Interviewer: The target is the enamine deaminase RidA from Burkholderiaceae, a member of the YjgF/YER057c/UK114 family.

Target sequence: MSTRYVNPPGLKTQSYYTHGIVKDGSPVFLTGQVAWDAQGELVGRHDIAAQMAQIWNNIGIAVRELGASLDDIVKIVTYSTSREWLPAIHAERSKHFSAGRFPASTFVLVAGLVDPDMLVEIDVTVMVPSRALST

Starting minibinder: MSRARRSMEALADSAISNIRYQLENYDDEETFRAALEFGENTLEDLEEFKEYFYEYLDFDEDDEDEIEYVIESYREGLEEARARWKRRRRRR

Folding the sequences together gives this model.
Amino acid sequence: MSTRYVNPPGLKTQSYYTHGIVKDGSPVFLTGQVAWDAQGELVGRHDIAAQMAQIWNNIGIAVRELGASLDDIVKIVTYSTSREWLPAIHAERSKHFSAGRFPASTFVLVAGLVDPDMLVEIDVTVMVPSRALST
Amino acid sequence: MSRARRSMEALADSAISNIRYQLENYDDEETFRAALEFGENTLEDLEEFKEYFYEYLDFDEDDEDEIEYVIESYREGLEEARARWKRRRRRR
Repeated sequence: MSTRYVNPPGLKTQSYYTHGIVKDGSPVFLTGQVAWDAQGELVGRHDIAAQMAQIWNNIGIAVRELGASLDDIVKIVTYSTSREWLPAIHAERSKHFSAGRFPASTFVLVAGLVDPDMLVEIDVTVMVPSRALST
Repeated sequence: MSRARRSMEALADSAISNIRYQLENYDDEETFRAALEFGENTLEDLEEFKEYFYEYLDFDEDDEDEIEYVIESYREGLEEARARWKRRRRRR
């Protein structure tokens, strides 16, 4: 139930992630989320904002199916093909989390993703409440 | 480099919209302070992304001007939000 957001003094202040999160529940690891729609078509070719919106929609679907909410996400790892996408990646993330309640985050540049027009993929860890798991 | 500029604009626009929403929909000092702090931290992030772009991307003078314009527009929006907060405090 209670989540502890840990941002030690002495580490860099940041707006769009938390340094550490303590949260009860069972850890669930989603497969990497990309900008495919339900038919497997890439949404937003050459369009980082469209790809990010589709990815977070897909994450929302997966999390709700687990009986959890986006606030139960504790860690994300973002793989992207260019540094130029960083501000847009943060812009979309900020639509889904309140200040001070962002997940822990890693960003890594990669040479490419499974489809060469994919600009981003997000790996998500969710802490699912015990009550949601009983069904 | 127009992709980098649009990416920066996306963050700037998102942050300003969030701050304006908080200031329009809440009336307490703590919400205003948090919204402005978020805005200041976002300015710091925009400056850091600019530094990363200048270091790692091949920007020309036009690209640099575009990025600086985005940051200055954001700074003006943040100052406008701060002025709105001061006016509300004055009116009580």

All structures and binding effects here are predicted by computation, not measured.

What does the binder mutation N41Q do?

Designer: It is predicted to be tolerated, with no real gain. N41, in the binder's second helix, only grazes target T13 and S15. The longer glutamine rests against S15, but the starting design remains the running best.

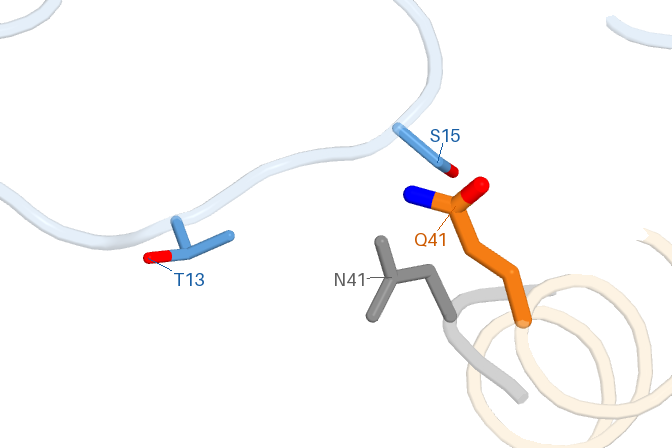
N41Q beside target T13 and S15, with the old side chain gray, the new one orange and target residues blue. In every panel, a dashed line is a polar contact in that particular model; the text goes by what most predictions agree on, which may be fewer bonds.

Interviewer: What about L11G, in the first helix?

Designer: Computed binding hardly changes. The leucine lies against target Y16, P87, H90 and A91, and glycine gives up most of that contact. New hydrogen bonds from binder S14 and N18 to the target backbone may compensate. The variant is not kept.

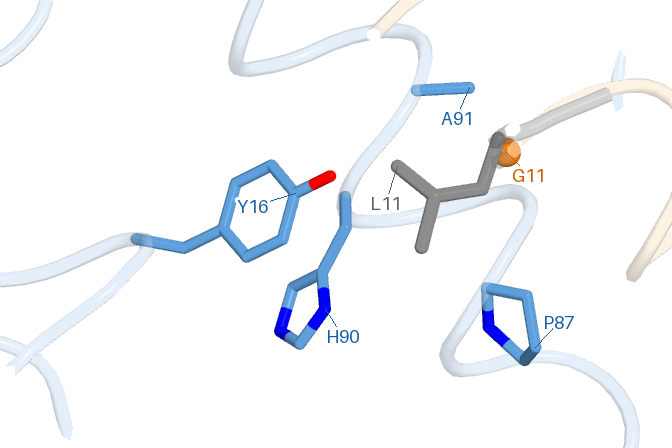
L11G with target Y16, P87, H90 and A91.

Interviewer: And L11F together with F38N?

Designer: The pair is predicted to bind about as well as the running best, which stays. F11 covers the same target residues as leucine, while position 38 trades ring packing against target Y16 for a hydrogen bond to it.

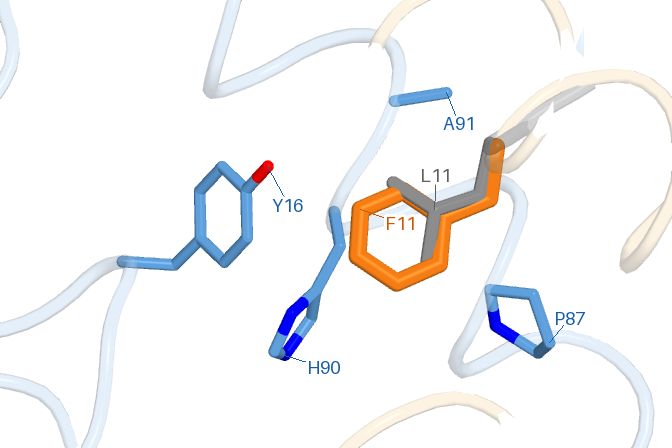
L11F with target Y16, P87, H90 and A91.

Interviewer: How does F49M fare?

Designer: It is computed to be neutral and is not adopted. The phenylalanine, in the second helix, spans target L86, P87 and H90, whereas methionine holds only P87. Binder S14 and N18 again gain hydrogen bonds to the target backbone, possibly offsetting the loss.

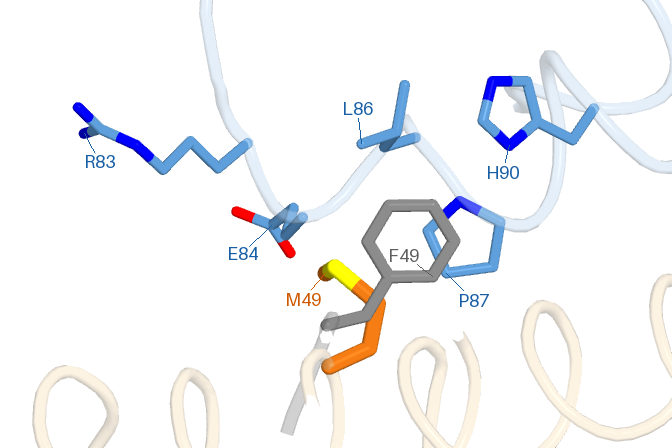
F49M with target R83, E84, L86, P87 and H90.

Interviewer: What happens with S7I and T42S?

Designer: Computed binding goes down, so both are dropped. Binder S7 hydrogen-bonds to the backbone of target E84 and A88; isoleucine cannot, though it still touches P87. S42 preserves the threonine's hydrogen bond to target Y16. The salt bridge from binder E48 to target K12 also disappears. Neither mutation can be blamed individually.

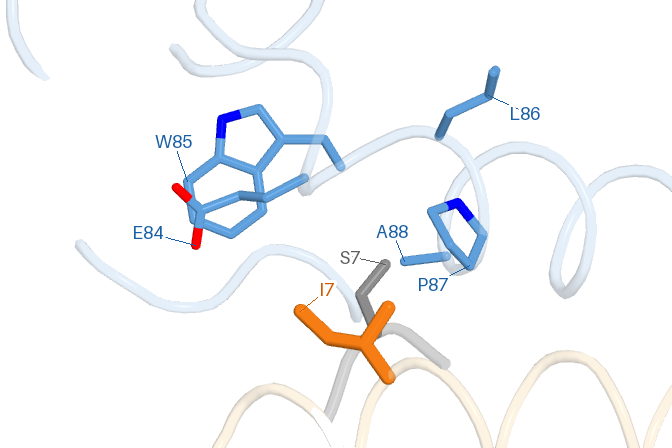
S7I with target E84, W85, L86, P87 and A88.

Interviewer: And L11I with F49P?

Designer: This variant is predicted to bind worse and is discarded. Both original residues contact target P87 and H90, but the new complex is too uncertain for its contacts to be read. Proline tends to disrupt helices, which is a plausible cause, though an unproven one.

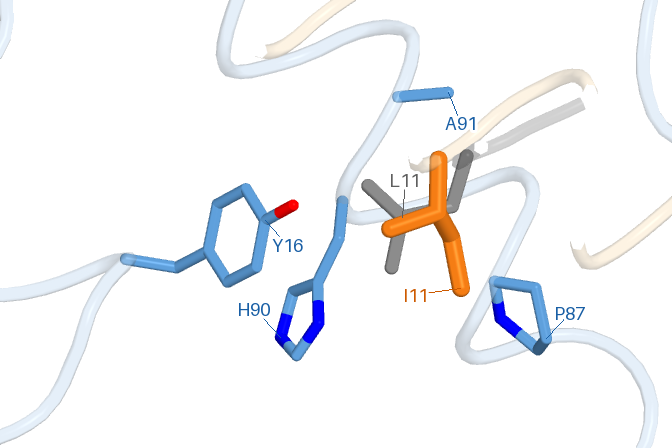
L11I with target Y16, P87, H90 and A91.

Interviewer: What does S14A do?

Designer: It is predicted to be advantageous and becomes the running best. Position 14, in the first helix, loses its hydrogen bond to target S94 but stays against A91. Elsewhere, binder T42 nestles against target Y16, and binder L57 against target E84. Alanine favors helices and suits a nonpolar neighbor, which may outweigh the lost bond.

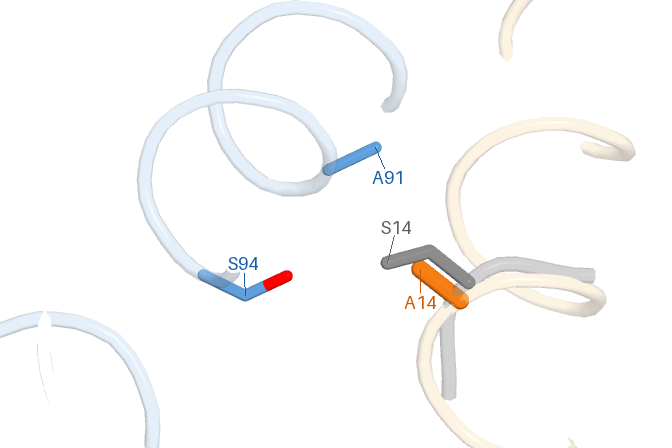
S14A with target A91 and S94.

Interviewer: With that in place, what about A10L?

Designer: Computed binding goes up, and this mutation is carried forward too. The alanine only brushes target A88 and A91, while leucine reaches far enough to lie against target A49 and A88. Those small side chains probably leave room for a larger hydrophobic partner.

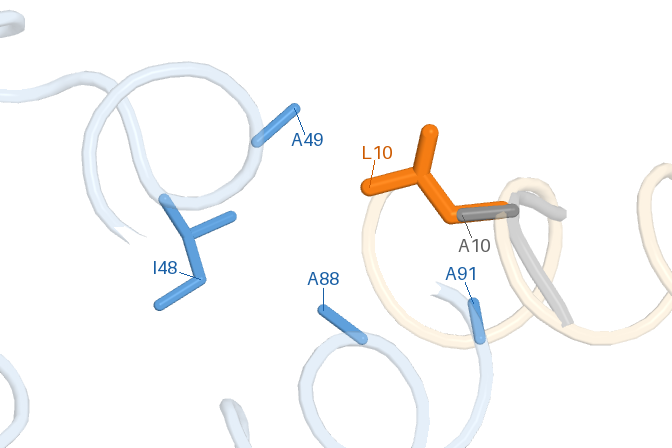
A10L with target I48, A49, A88 and A91.

Interviewer: And L11A?

Designer: It is predicted to be severely damaging, so leucine stays. Alanine retains target P87 but loses Y16, H90 and A91, and binder F38 and T42 lose their packing and hydrogen bond with Y16. Lost bulk cannot be the whole explanation, because glycine was tolerated in the starting design. The surrounding mutations may matter, but the contacts do not settle it.

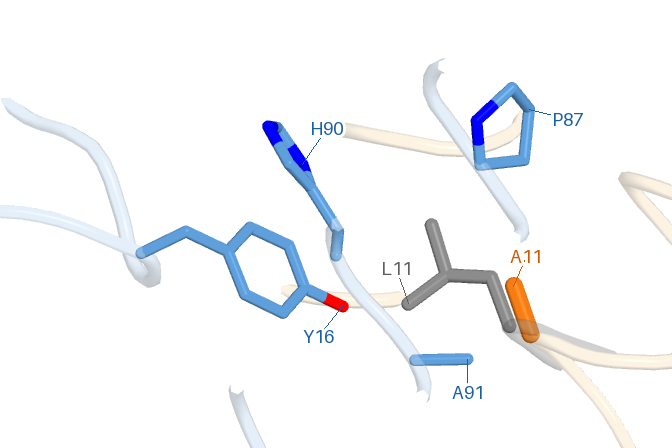
L11A with target Y16, P87, H90 and A91.

Interviewer: How about S7G combined with F49Y?

Designer: Together they are computed to be unfavorable and are not kept. G7 lacks the serine's hydrogen bonds to the target backbone. Y49 still lies against target L86 and P87, but hydrogen-bonds to H90 where phenylalanine packed against it. Binder R3 also loses its salt bridge to target E84. This variant alone cannot separate the two effects.

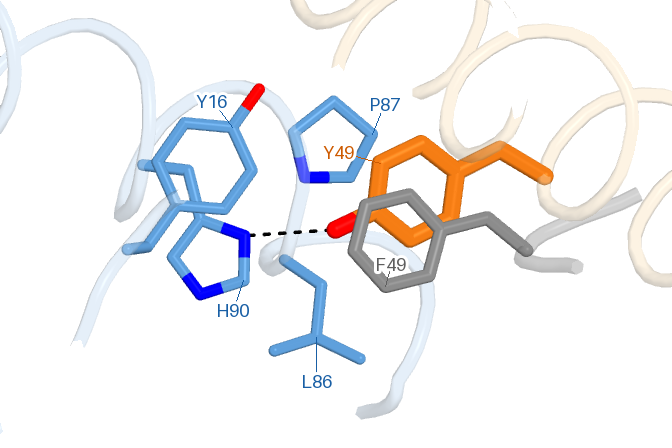
F49Y with target Y16, L86, P87 and H90.

Interviewer: What comes of A4L with N41G?

Designer: The variant is predicted to bind more tightly and becomes the running best. Leucine, early in the first helix, settles against target E84, which alanine scarcely reached; G41 only skims target S15. Binder D45 gains a hydrogen bond to target H90, and binder Y52 meets target L86, although binder R3 packs less against E84. The added contact may help, but the credit belongs to the pair.

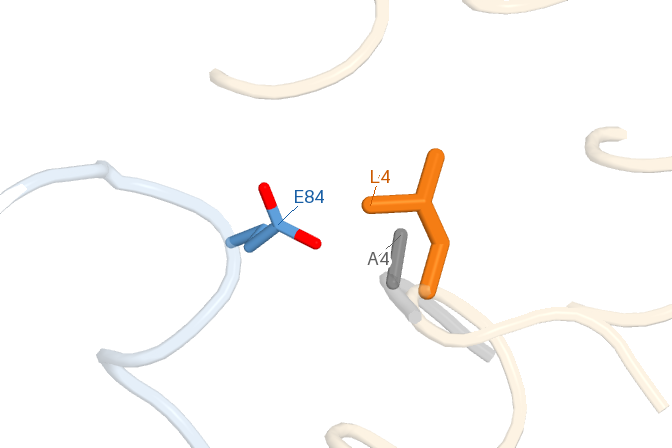
A4L with target E84.

Interviewer: And Y26V, in a binder loop?

Designer: Computed binding goes down, and tyrosine stays. Neither residue makes lasting contact with the target, yet binder D45 and F49 lose their hold on target H90, and binder Y52 leaves target L86. Other contacts form, so the helices may be shifting, but the cause is unclear.

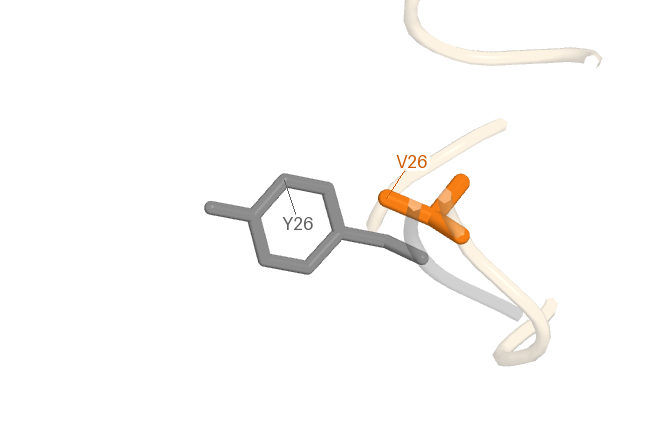
Y26V, with no target residue close enough to be drawn.

Interviewer: What about N18T?

Designer: It makes no appreciable difference to predicted binding and is not adopted. In this design, neither side chain at this first-helix position steadily engages the target.

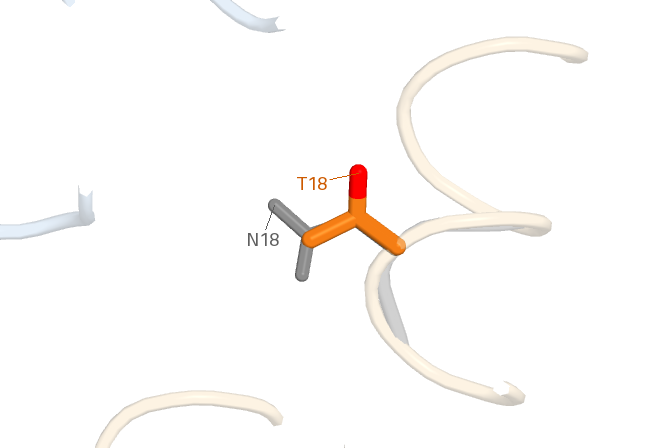
N18T, with no target residue near enough to be shown.

Interviewer: And R5A?

Designer: That is predicted to be tolerated, leaving the running best as it is. Neither arginine nor alanine keeps contact with the target, so this charge seems dispensable.

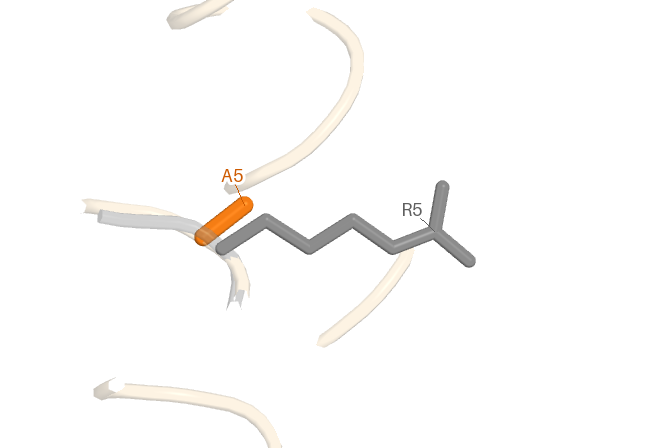
R5A, with no target residue within drawing range.

Interviewer: What does F49Y do by itself?

Designer: It is predicted to bind far more weakly and is rejected. Tyrosine again keeps target L86 and P87 and hydrogen-bonds to H90. However, binder D45 loses its own bond to H90, binder Y52 leaves L86, and the salt bridge from binder R3 to target E84 breaks. The hydroxyl may disturb the arrangement around H90, as neither this nor the earlier tyrosine variant profits from its new bond.

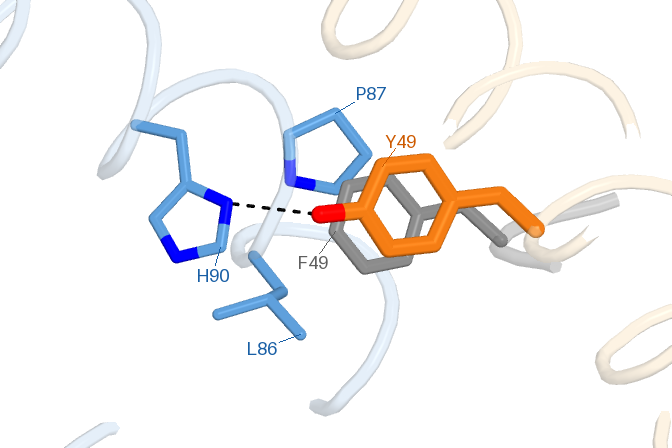
F49Y with target L86, P87 and H90.

Interviewer: And S7G by itself?

Designer: Computed binding stays about level, and serine is retained. Glycine gives up the hydrogen bonds to the backbone of target E84 and A88, and binder L10 loses contact with target A49 and A88. Why this costs so little is unclear. It does point to F49Y as the likelier problem in their earlier pairing.

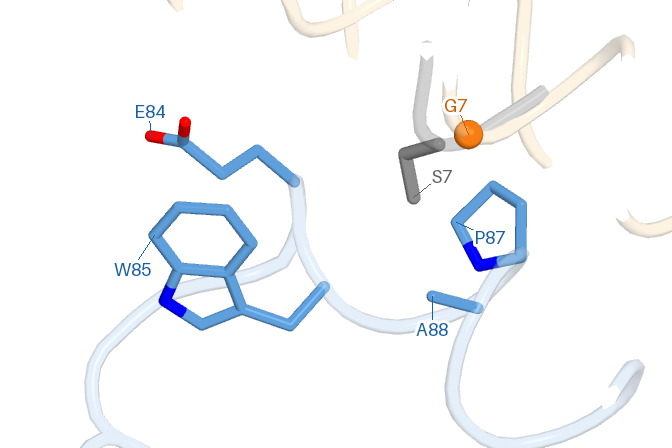
S7G with target E84, W85, P87 and A88.

Interviewer: Which design is best overall?

Designer: The one carrying A4L, A10L, S14A and N41G. It is predicted to bind far better than the start, with a confidently modelled interface.

Its sequence is: MSRLRRSMELLADAAISNIRYQLENYDDEETFRAALEFGEGTLEDLEEFKEYFYEYLDFDEDDEDEIEYVIESYREGLEEARARWKRRRRRR

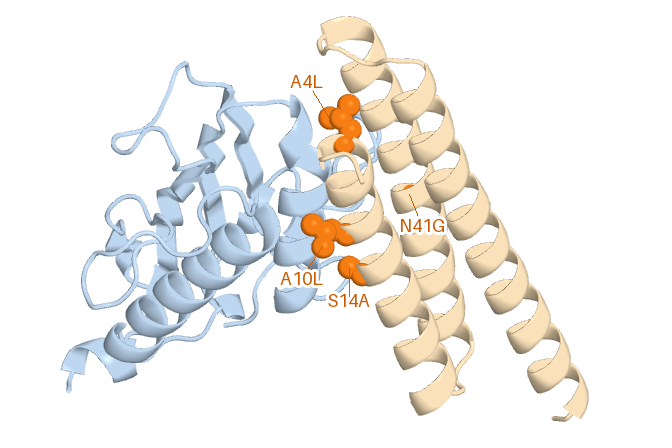
The whole final complex, with the target pale blue, the binder pale orange and side chains that differ from the start as orange spheres.

Interviewer: What does this target want from a binder?

Designer: The predictions favor mostly nonpolar coverage of the target helix running from R83 to S94, together with the loop residue Y16. On the binder's first helix, that means leucine at 10 against target A49 and A88, alanine at 14 against A91, and a large hydrophobic residue at 11 bridging Y16, P87, H90 and A91. Leucine at 4, against target E84, is favored in combination with glycine at 41.

On the second helix, they favor phenylalanine at 49 over target L86, P87 and H90, with methionine tolerated in the starting design. Binder F38, Y52, F53 and Y56 extend the packing. Polar links complete the modelled interface: binder R3 to target E84, T42 to Y16, D45 to H90 and E48 to K12, although none is tested alone.

The predictions argue against tyrosine at 49, alanine at 11, valine at 26, and the pairs S7I with T42S and L11I with F49P. Hydrogen bonds alone are a poor guide here: those from binder S7 and S14 appear expendable, while the one gained by Y49 accompanies a large fall in computed binding.